# A nanobody against an Actinomycetota peroxidase

A methionine on one helix of the target, a peroxidase from Actinomycetota, lay where the CDR2 and CDR3 loops of the starting nanobody met. Around it were other helical side chains, many of them nonpolar, and a loop carrying charged residues. All structures and outcomes here came from computation, and no affinity was measured.

Target sequence: MKITAPISAHPPRRDSTMSTHDRPQFAGLGESRVGIRAVLQERPSKYMMLMSFAQEILREDSHLSAVDREVIAAYTSKLNGCEYCCGSHTEFATSLGASDTDRAMIESGVTDGHRLAALLAYVKKLTLTPSAISESDKQAVHAAGFSEEELKDAIAVCAAFNLFNRIVEGHGIAPHESYVQDAKMINTHGYDRRR

Starting binder: QVQLVESGGGVVQTGDSLMLSCTVSGHLGGSYVTGWFRQTPRKQREFVAAIYSFWDITIYGNSVKGRFTVSRDNAKNMVYLRMNSLKPEDTAVYFCAVKLLGGYDASDPEYYRYWGQGTQVTVSS

Predicted starting complex, target first:
Amino acid sequence: MKITAPISAHPPRRDSTMSTHDRPQFAGLGESRVGIRAVLQERPSKYMMLMSFAQEILREDSHLSAVDREVIAAYTSKLNGCEYCCGSHTEFATSLGASDTDRAMIESGVTDGHRLAALLAYVKKLTLTPSAISESDKQAVHAAGFSEEELKDAIAVCAAFNLFNRIVEGHGIAPHESYVQDAKMINTHGYDRRR
Amino acid sequence: QVQLVESGGGVVQTGDSLMLSCTVSGHLGGSYVTGWFRQTPRKQREFVAAIYSFWDITIYGNSVKGRFTVSRDNAKNMVYLRMNSLKPEDTAVYFCAVKLLGGYDASDPEYYRYWGQGTQVTVSS
Repeated sequence: MKITAPISAHPPRRDSTMSTHDRPQFAGLGESRVGIRAVLQERPSKYMMLMSFAQEILREDSHLSAVDREVIAAYTSKLNGCEYCCGSHTEFATSLGASDTDRAMIESGVTDGHRLAALLAYVKKLTLTPSAISESDKQAVHAAGFSEEELKDAIAVCAAFNLFNRIVEGHGIAPHESYVQDAKMINTHGYDRRR
Repeated sequence: QVQLVESGGGVVQTGDSLMLSCTVSGHLGGSYVTGWFRQTPRKQREFVAAIYSFWDITIYGNSVKGRFTVSRDNAKNMVYLRMNSLKPEDTAVYFCAVKLLGGYDASDPEYYRYWGQGTQVTVSS
């Protein structure tokens, strides 16, 4: 006997290793609210200001393009194993025009030969061992042709996504296919609808 | 600079529905929260509902949950309060108010910087 149609009565899964039995459940989040919206809806006085912070870091004036900042955000999220943030910010970057090479780098975590490689090396060390950051790390970024202002802006994105990854993973937020609709809205209007 | 104008108030019967509108004009300079509050002559101002300008986030007072719905139309700079299953105790002057986004609870009127003039809703028994 073969399968009835439809085969997929549920939203498509991105990764079967996302076991829901391992993720914490919180009474205030509710099962019908998905993604970061669940956290925002439950405690907006705590978290809605972070959308203005995200707007400032990711969309307002910067020495890095919005595409580059979303790529750095997704890479930071990859380093921390935050599948929701990695997936969503990869999609946001793609909607802004990120290349196949950008997406492949995020998916693999291999930065060799990537146009942002020196910034991503700094971001990796800053994410994994922040107290080990040194002057030689800064000089390696400059030797690759990035300015001090570009490095400061990459640091800001990295720090922001270390915060966001912890909020998301700490609340047990799983990947969700809403990324595509969120990408369209955010790339049109920004993170706090200033546009 | 910011101006708020409520409309849609009136006299209705118990069980009726009514929709209030709040037009927000002027420059707010950032993300904001639009709140609805109501006041009767002998009581303190009561929180009714609020909507954030972004992320489809809404908050309701306990007395109106399930009966009232707040929504917005950003293209028109309008916020709506749909009031269903109205009761005599919903009789009040209804105000819309705006605050910039901050860490404080959207239900606290003290943190709302800009207020409309109010619109009367009267629910007859």

Numbering is sequential along each chain, with no antibody scheme applied. Each variant was compared with the parent sequence, meaning the best design up to that point.

## 1. Leu101 to Val

Predicted affinity class for Leu101 to Val: compromised. This CDR3 leucine had rested against target Met48 and Met49, and the variant could not be placed reliably. Valine is shorter and may not have reached the methionines.

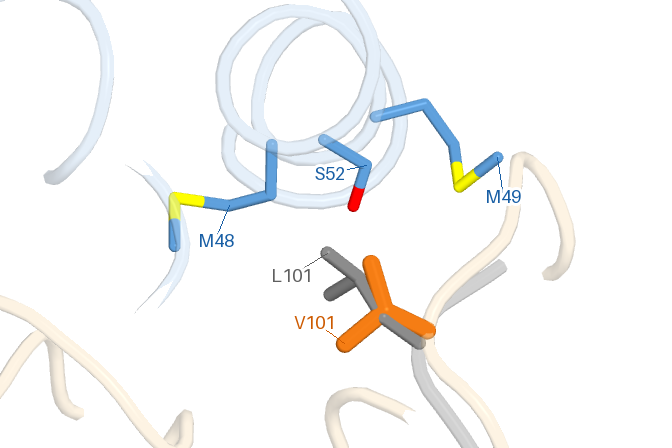
Leu101 to Val near target Met48 and Met49, with the old side chain gray, the new one orange and target residues blue. These views use one predicted model apiece and draw its polar contacts as dashes; the description keeps to bonds found in a majority of the models.

## 2. Glu110 to Ser and Tyr111 to Arg

Together, Glu110 to Ser and Tyr111 to Arg made the binder bind worse in the prediction. Neither CDR3 residue had touched the target consistently, and the variant's pose was uncertain, so contacts did not explain the loss.

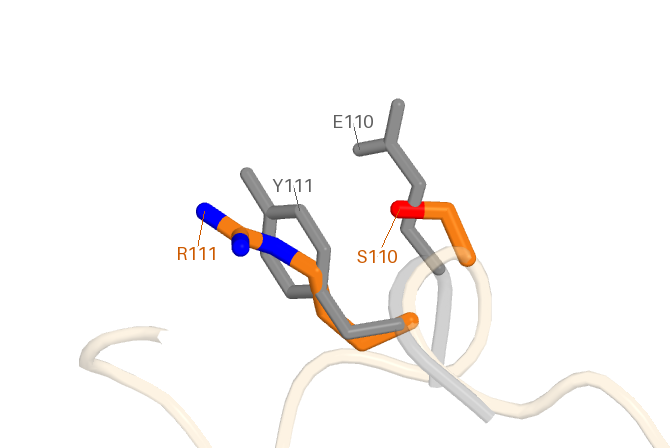
Glu110 to Ser and Tyr111 to Arg, with no target residue close enough to draw.

## 3. Trp55 to Gly

Computed binding verdict for Trp55 to Gly: greatly worsened. The CDR2 tryptophan had nestled among target Ile36, Arg37, Leu40, Met48, Met51 and Ile186 and hydrogen-bonded to the Tyr191 backbone. No dependable pose emerged with glycine, which would presumably leave this largely nonpolar pocket empty.

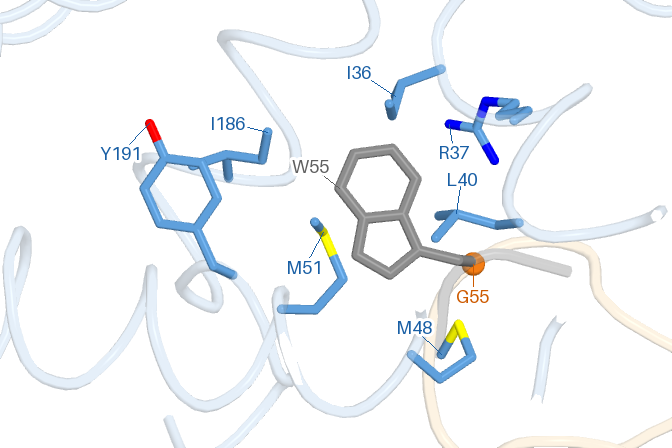
Trp55 to Gly laid onto the parent's pose, among target Ile36, Leu40, Met51, Ile186 and Tyr191.

## 4. Asp56 to Pro

Engineered into the parent sequence, Asp56 to Pro loosened predicted binding. The aspartate had only grazed target Arg37 and Gln41, and the variant's placement was doubtful. The swap may have removed a mild attraction to the arginine or strained CDR2.

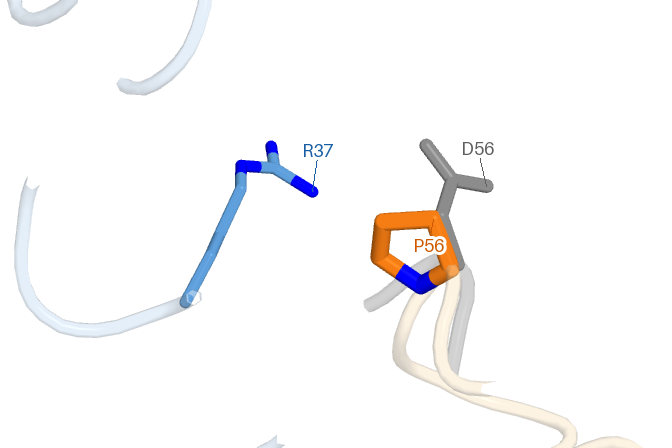
Asp56 to Pro laid onto the parent's pose, near target Arg37.

## 5. Trp55 to Phe

The effect of Trp55 to Phe on modelled binding was detrimental, and the pose was unreliable. Phenylalanine is aromatic, but it is smaller than tryptophan and lacks a ring NH. It probably filled the pocket less fully, with no side-chain donor for the backbone of target Tyr191.

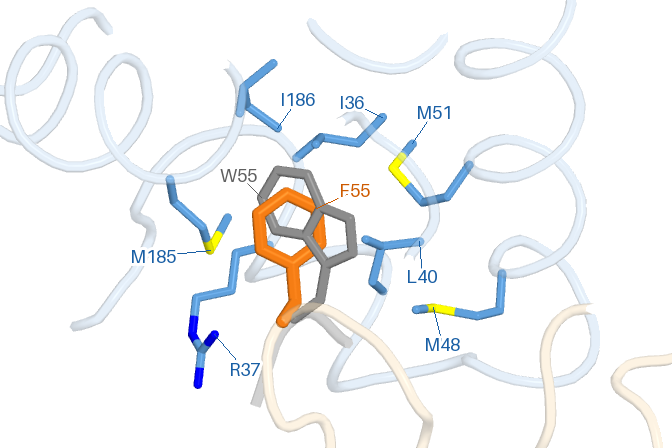
Trp55 to Phe among target Ile36, Leu40, Met48, Met51 and Ile186.

## 6. Ser53 to Arg and Asp56 to Tyr

Ser53 to Arg with Asp56 to Tyr compromised predicted affinity and left the pose unresolved. In CDR2, Ser53 had brushed target Arg193, and Asp56 had brushed Arg37 and Gln41. Adding bulk and positive charge near arginines may have been unfavorable, but neither swap could be blamed individually.

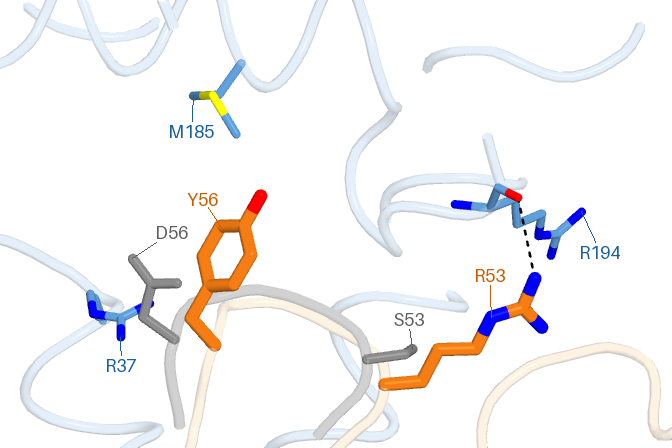
Ser53 to Arg and Asp56 to Tyr, with target Arg37, Met185 and Arg194.

## 7. Tyr104 to Phe

Tyr104 to Phe was expected to make the binder bind worse. This CDR3 tyrosine had made only glancing contact with target Ser45. The variant had no trustworthy pose, and the contacts did not show why losing the hydroxyl mattered.

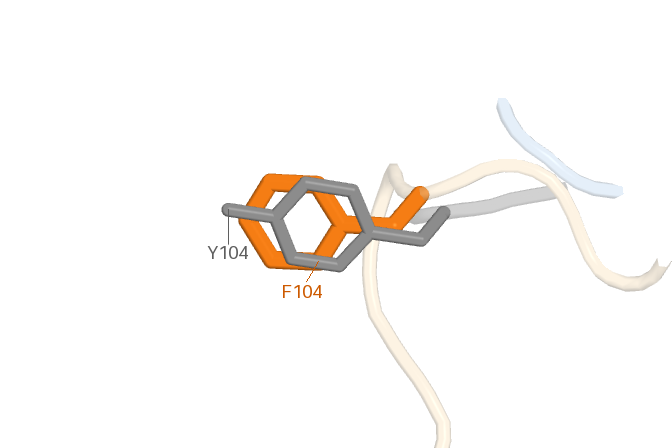
Tyr104 to Phe, with no target residue within drawing range.

## 8. Phe54 to Leu

Modelled binding verdict for Phe54 to Leu: worsened. The CDR2 phenylalanine had lain against target Met185 and the stretch from His189 to Arg193. The variant's position was uncertain, but branched leucine may have fitted that surface less well than a flat ring.

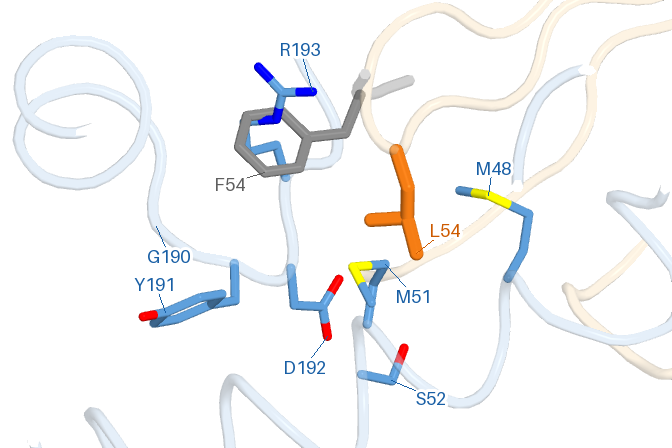
Phe54 to Leu near target Met48, Met51 and Gly190 through Arg193.

## 9. Ser31 to Lys

Introduced into the parent sequence, Ser31 to Lys loosened predicted binding severely. The CDR1 serine had hydrogen-bonded to both the side chain and backbone of target Asp192, and no firm pose was found with lysine. Although its charge complements aspartate, lysine was probably too long for this spot, and target Arg193 and Arg194 may have repelled it.

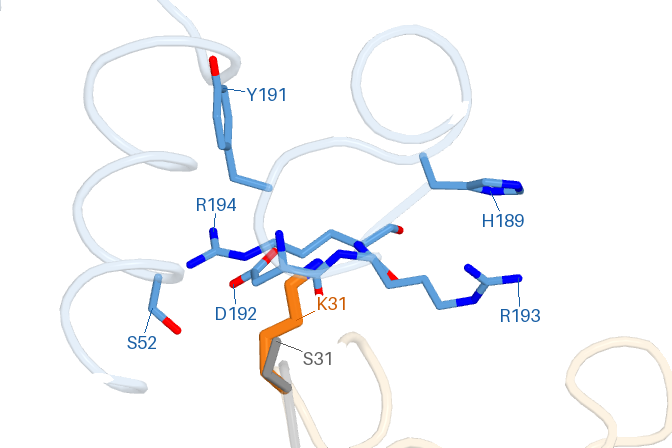
Ser31 to Lys laid onto the parent's pose, near target Asp192, Arg193 and Arg194.

## 10. Tyr104 to Asn

The effect of Tyr104 to Asn on computed binding was favorable. Like tyrosine, asparagine only skimmed target Ser45, and the contacts changed elsewhere. Binder Phe54 left target Met185 and gained Met48 and Met51, while binder Ile57 also reached Met48. A smaller polar residue may have let the binder settle differently, an indirect effect. This variant became the parent sequence.

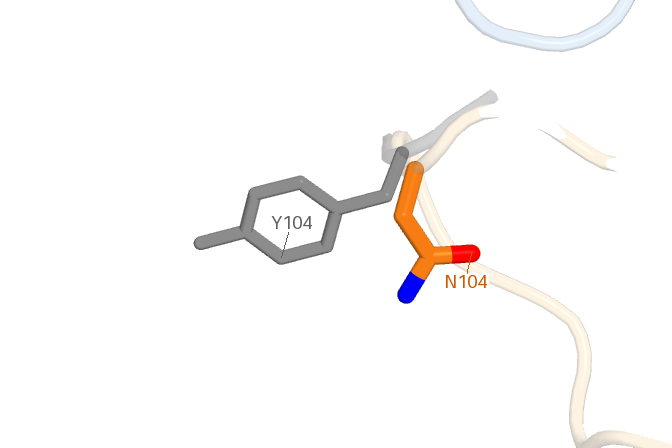
Tyr104 to Asn, with no target residue near enough to show.

## 11. Phe54 to Tyr

Predicted affinity class for Phe54 to Tyr: heavily compromised. The parent's ring sat between target Met48, Met51 and the loop from Tyr191 to Arg193. The variant could not be positioned with confidence, and the added hydroxyl may have had neither room nor a partner there.

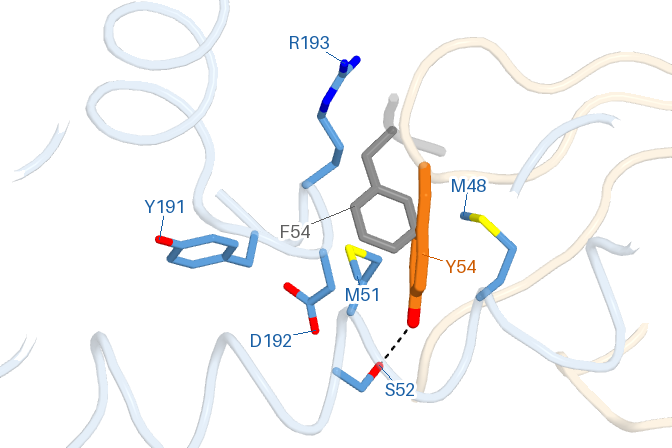
Phe54 to Tyr beside target Met48, Met51 and Tyr191 through Arg193.

## 12. Phe54 to Ser

Phe54 to Ser made the binder bind better in the model. Serine gave up the ring's contacts with target Met48, Met51, Tyr191 and Arg193, and touched only Asp192. Lost packing does not explain a gain, but the space may have been tight, accepting phenylalanine while suiting a small polar residue better. The swap joined Asn104 in the parent sequence.

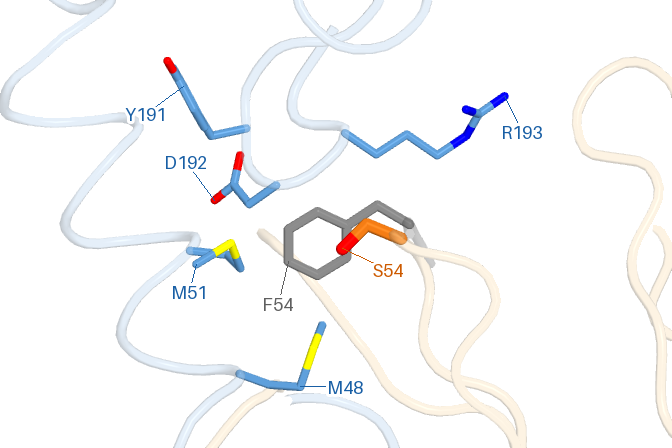
Phe54 to Ser near target Met48, Met51 and Asp192.

## 13. Ser31 to Gly

Computed binding verdict for Ser31 to Gly: about steady. The serine's hydrogen bonds to target Asp192 gave way to light contact with that residue and target Ser52. Given the lysine result, small size seemed to matter more here than the hydroxyl. The parent sequence kept serine.

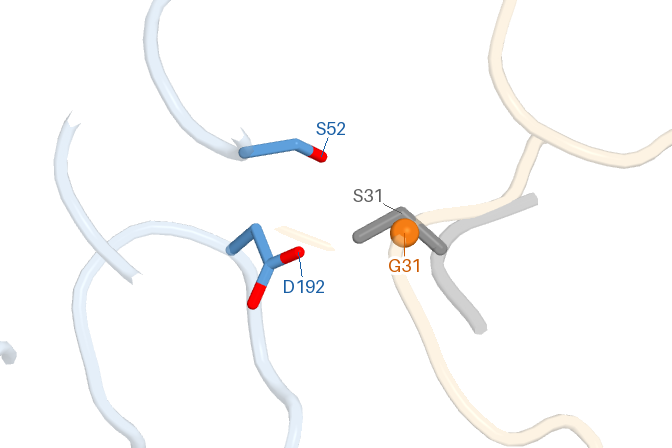
Ser31 to Gly near target Ser52 and Asp192.

## 14. Thr58 to Arg

Placed in the parent sequence, Thr58 to Arg sharply loosened predicted binding. The backbone of this CDR2 threonine had hydrogen-bonded to target Gln41, and the variant yielded no credible pose. Arginine has the same backbone groups, so its bulk or its charge, near target Arg33, was the likelier problem.

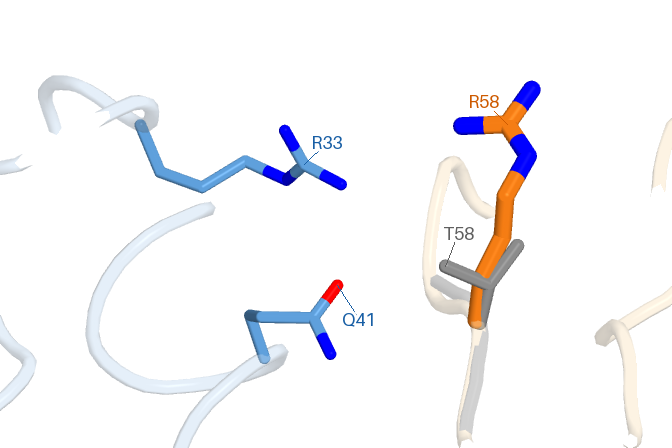
Thr58 to Arg laid onto the parent's pose, with target Arg33 and Gln41.

## 15. Ser54 to His

The effect of Ser54 to His on modelled binding was strongly detrimental. Serine had sat against target Asp192, whereas the histidine variant's placement was unclear. As with tyrosine, a bulky ring bearing polar atoms may have been hard to accommodate beside the target's methionines.

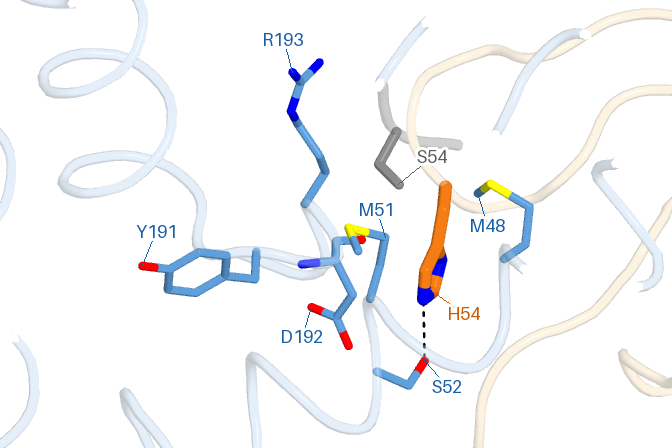
Ser54 to His near target Met48, Met51, Tyr191 and Asp192.

## 16. Tyr52 to Trp

Tyr52 to Trp compromised predicted affinity, although this CDR2 position still lay against target Pro44 and Met48. Binder Trp55 gained contact with Met48, and the Asn104 backbone bonded to target Ser45. However, binder Ser31 lost its bond to the target Asp192 backbone, Asn74 its packing against Arg193, and Leu101 its contact with Met48. The larger ring apparently shifted the binder at a net cost.

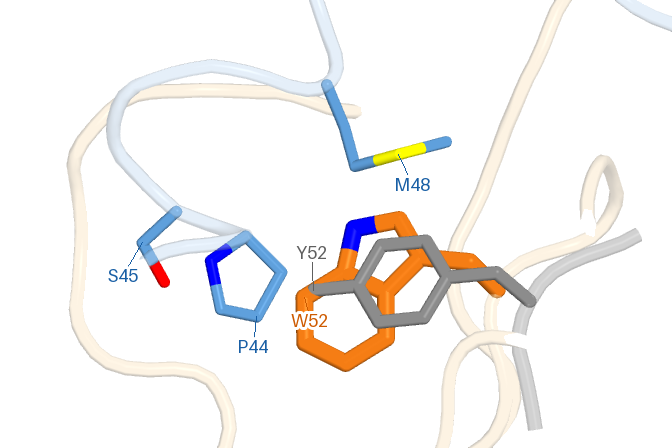
Tyr52 to Trp against target Pro44, Ser45 and Met48.

## 17. Ser31 to Gly and Gly102 to Pro

Combining Ser31 to Gly with Gly102 to Pro made the binder bind better in the prediction. In CDR3, Gly102 had scarcely reached target Ser45 and Met49, whereas proline pressed against Met48 and Met49, taking over from binder Leu101. Gly31 formed a backbone-to-backbone hydrogen bond with target Asp192 in place of the serine's bonds, and binder Ser53 also bonded to the Asp192 backbone.

Gly31 alone had been neutral on this parent, which pointed to proline's nonpolar, rigid ring. Proline was never tried alone, however, so the swaps may have cooperated. Both were kept.

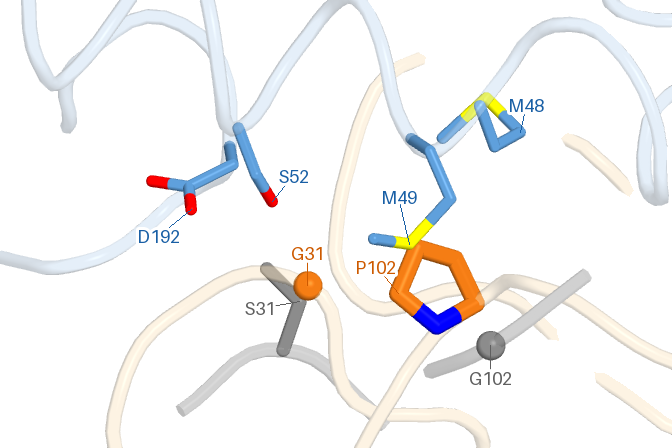
Ser31 to Gly and Gly102 to Pro, with target Met48, Met49, Ser52 and Asp192.

## The resulting design

The best design overall carried Ser31 to Gly, Phe54 to Ser, Gly102 to Pro and Tyr104 to Asn. It was predicted to bind far better than the starting nanobody, with a confidently modelled interface.

Final binder: QVQLVESGGGVVQTGDSLMLSCTVSGHLGGGYVTGWFRQTPRKQREFVAAIYSSWDITIYGNSVKGRFTVSRDNAKNMVYLRMNSLKPEDTAVYFCAVKLLPGNDASDPEYYRYWGQGTQVTVSS

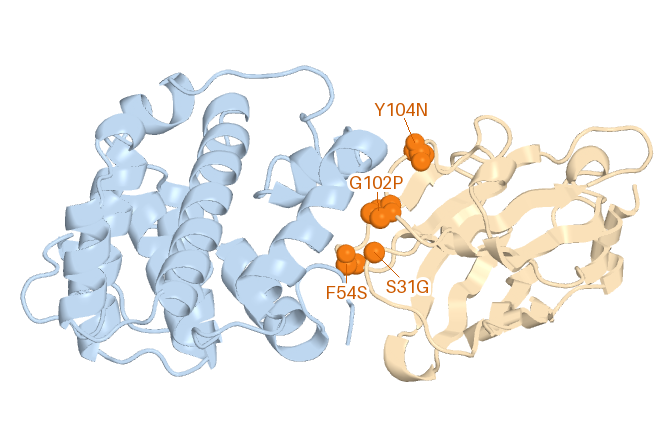
The whole final complex, with the target pale blue, the binder pale orange and side chains that differ from the start as orange spheres.

## What the target wants from a binder

The predictions favored nonpolar packing on the target's helices, centered on CDR2. Binder Trp55 filled the pocket around target Ile36, Leu40, Met51 and Ile186 while bonding to the Tyr191 backbone. Binder Tyr52 and Ile57 covered target Pro44 and Met48, Pro102 covered Met48 and Met49, and the Thr58 backbone held Gln41.

Beside target Asp192, the models favored small residues, namely binder Gly31, Ser53 and Ser54, with hydrogen bonds directed at the target backbone. Framework Asn74 bonded to target Arg193, while the like charge of binder Arg72 nearby remained untested. At binder position 104, asparagine was preferred over the aromatics tried.

The predictions argued most strongly against removing Trp55, placing tyrosine or histidine at binder position 54, and introducing Lys31 or Arg58, long positive side chains near target arginines. Even the conservative swaps Trp55 to Phe, Tyr52 to Trp and Leu101 to Val were disfavored.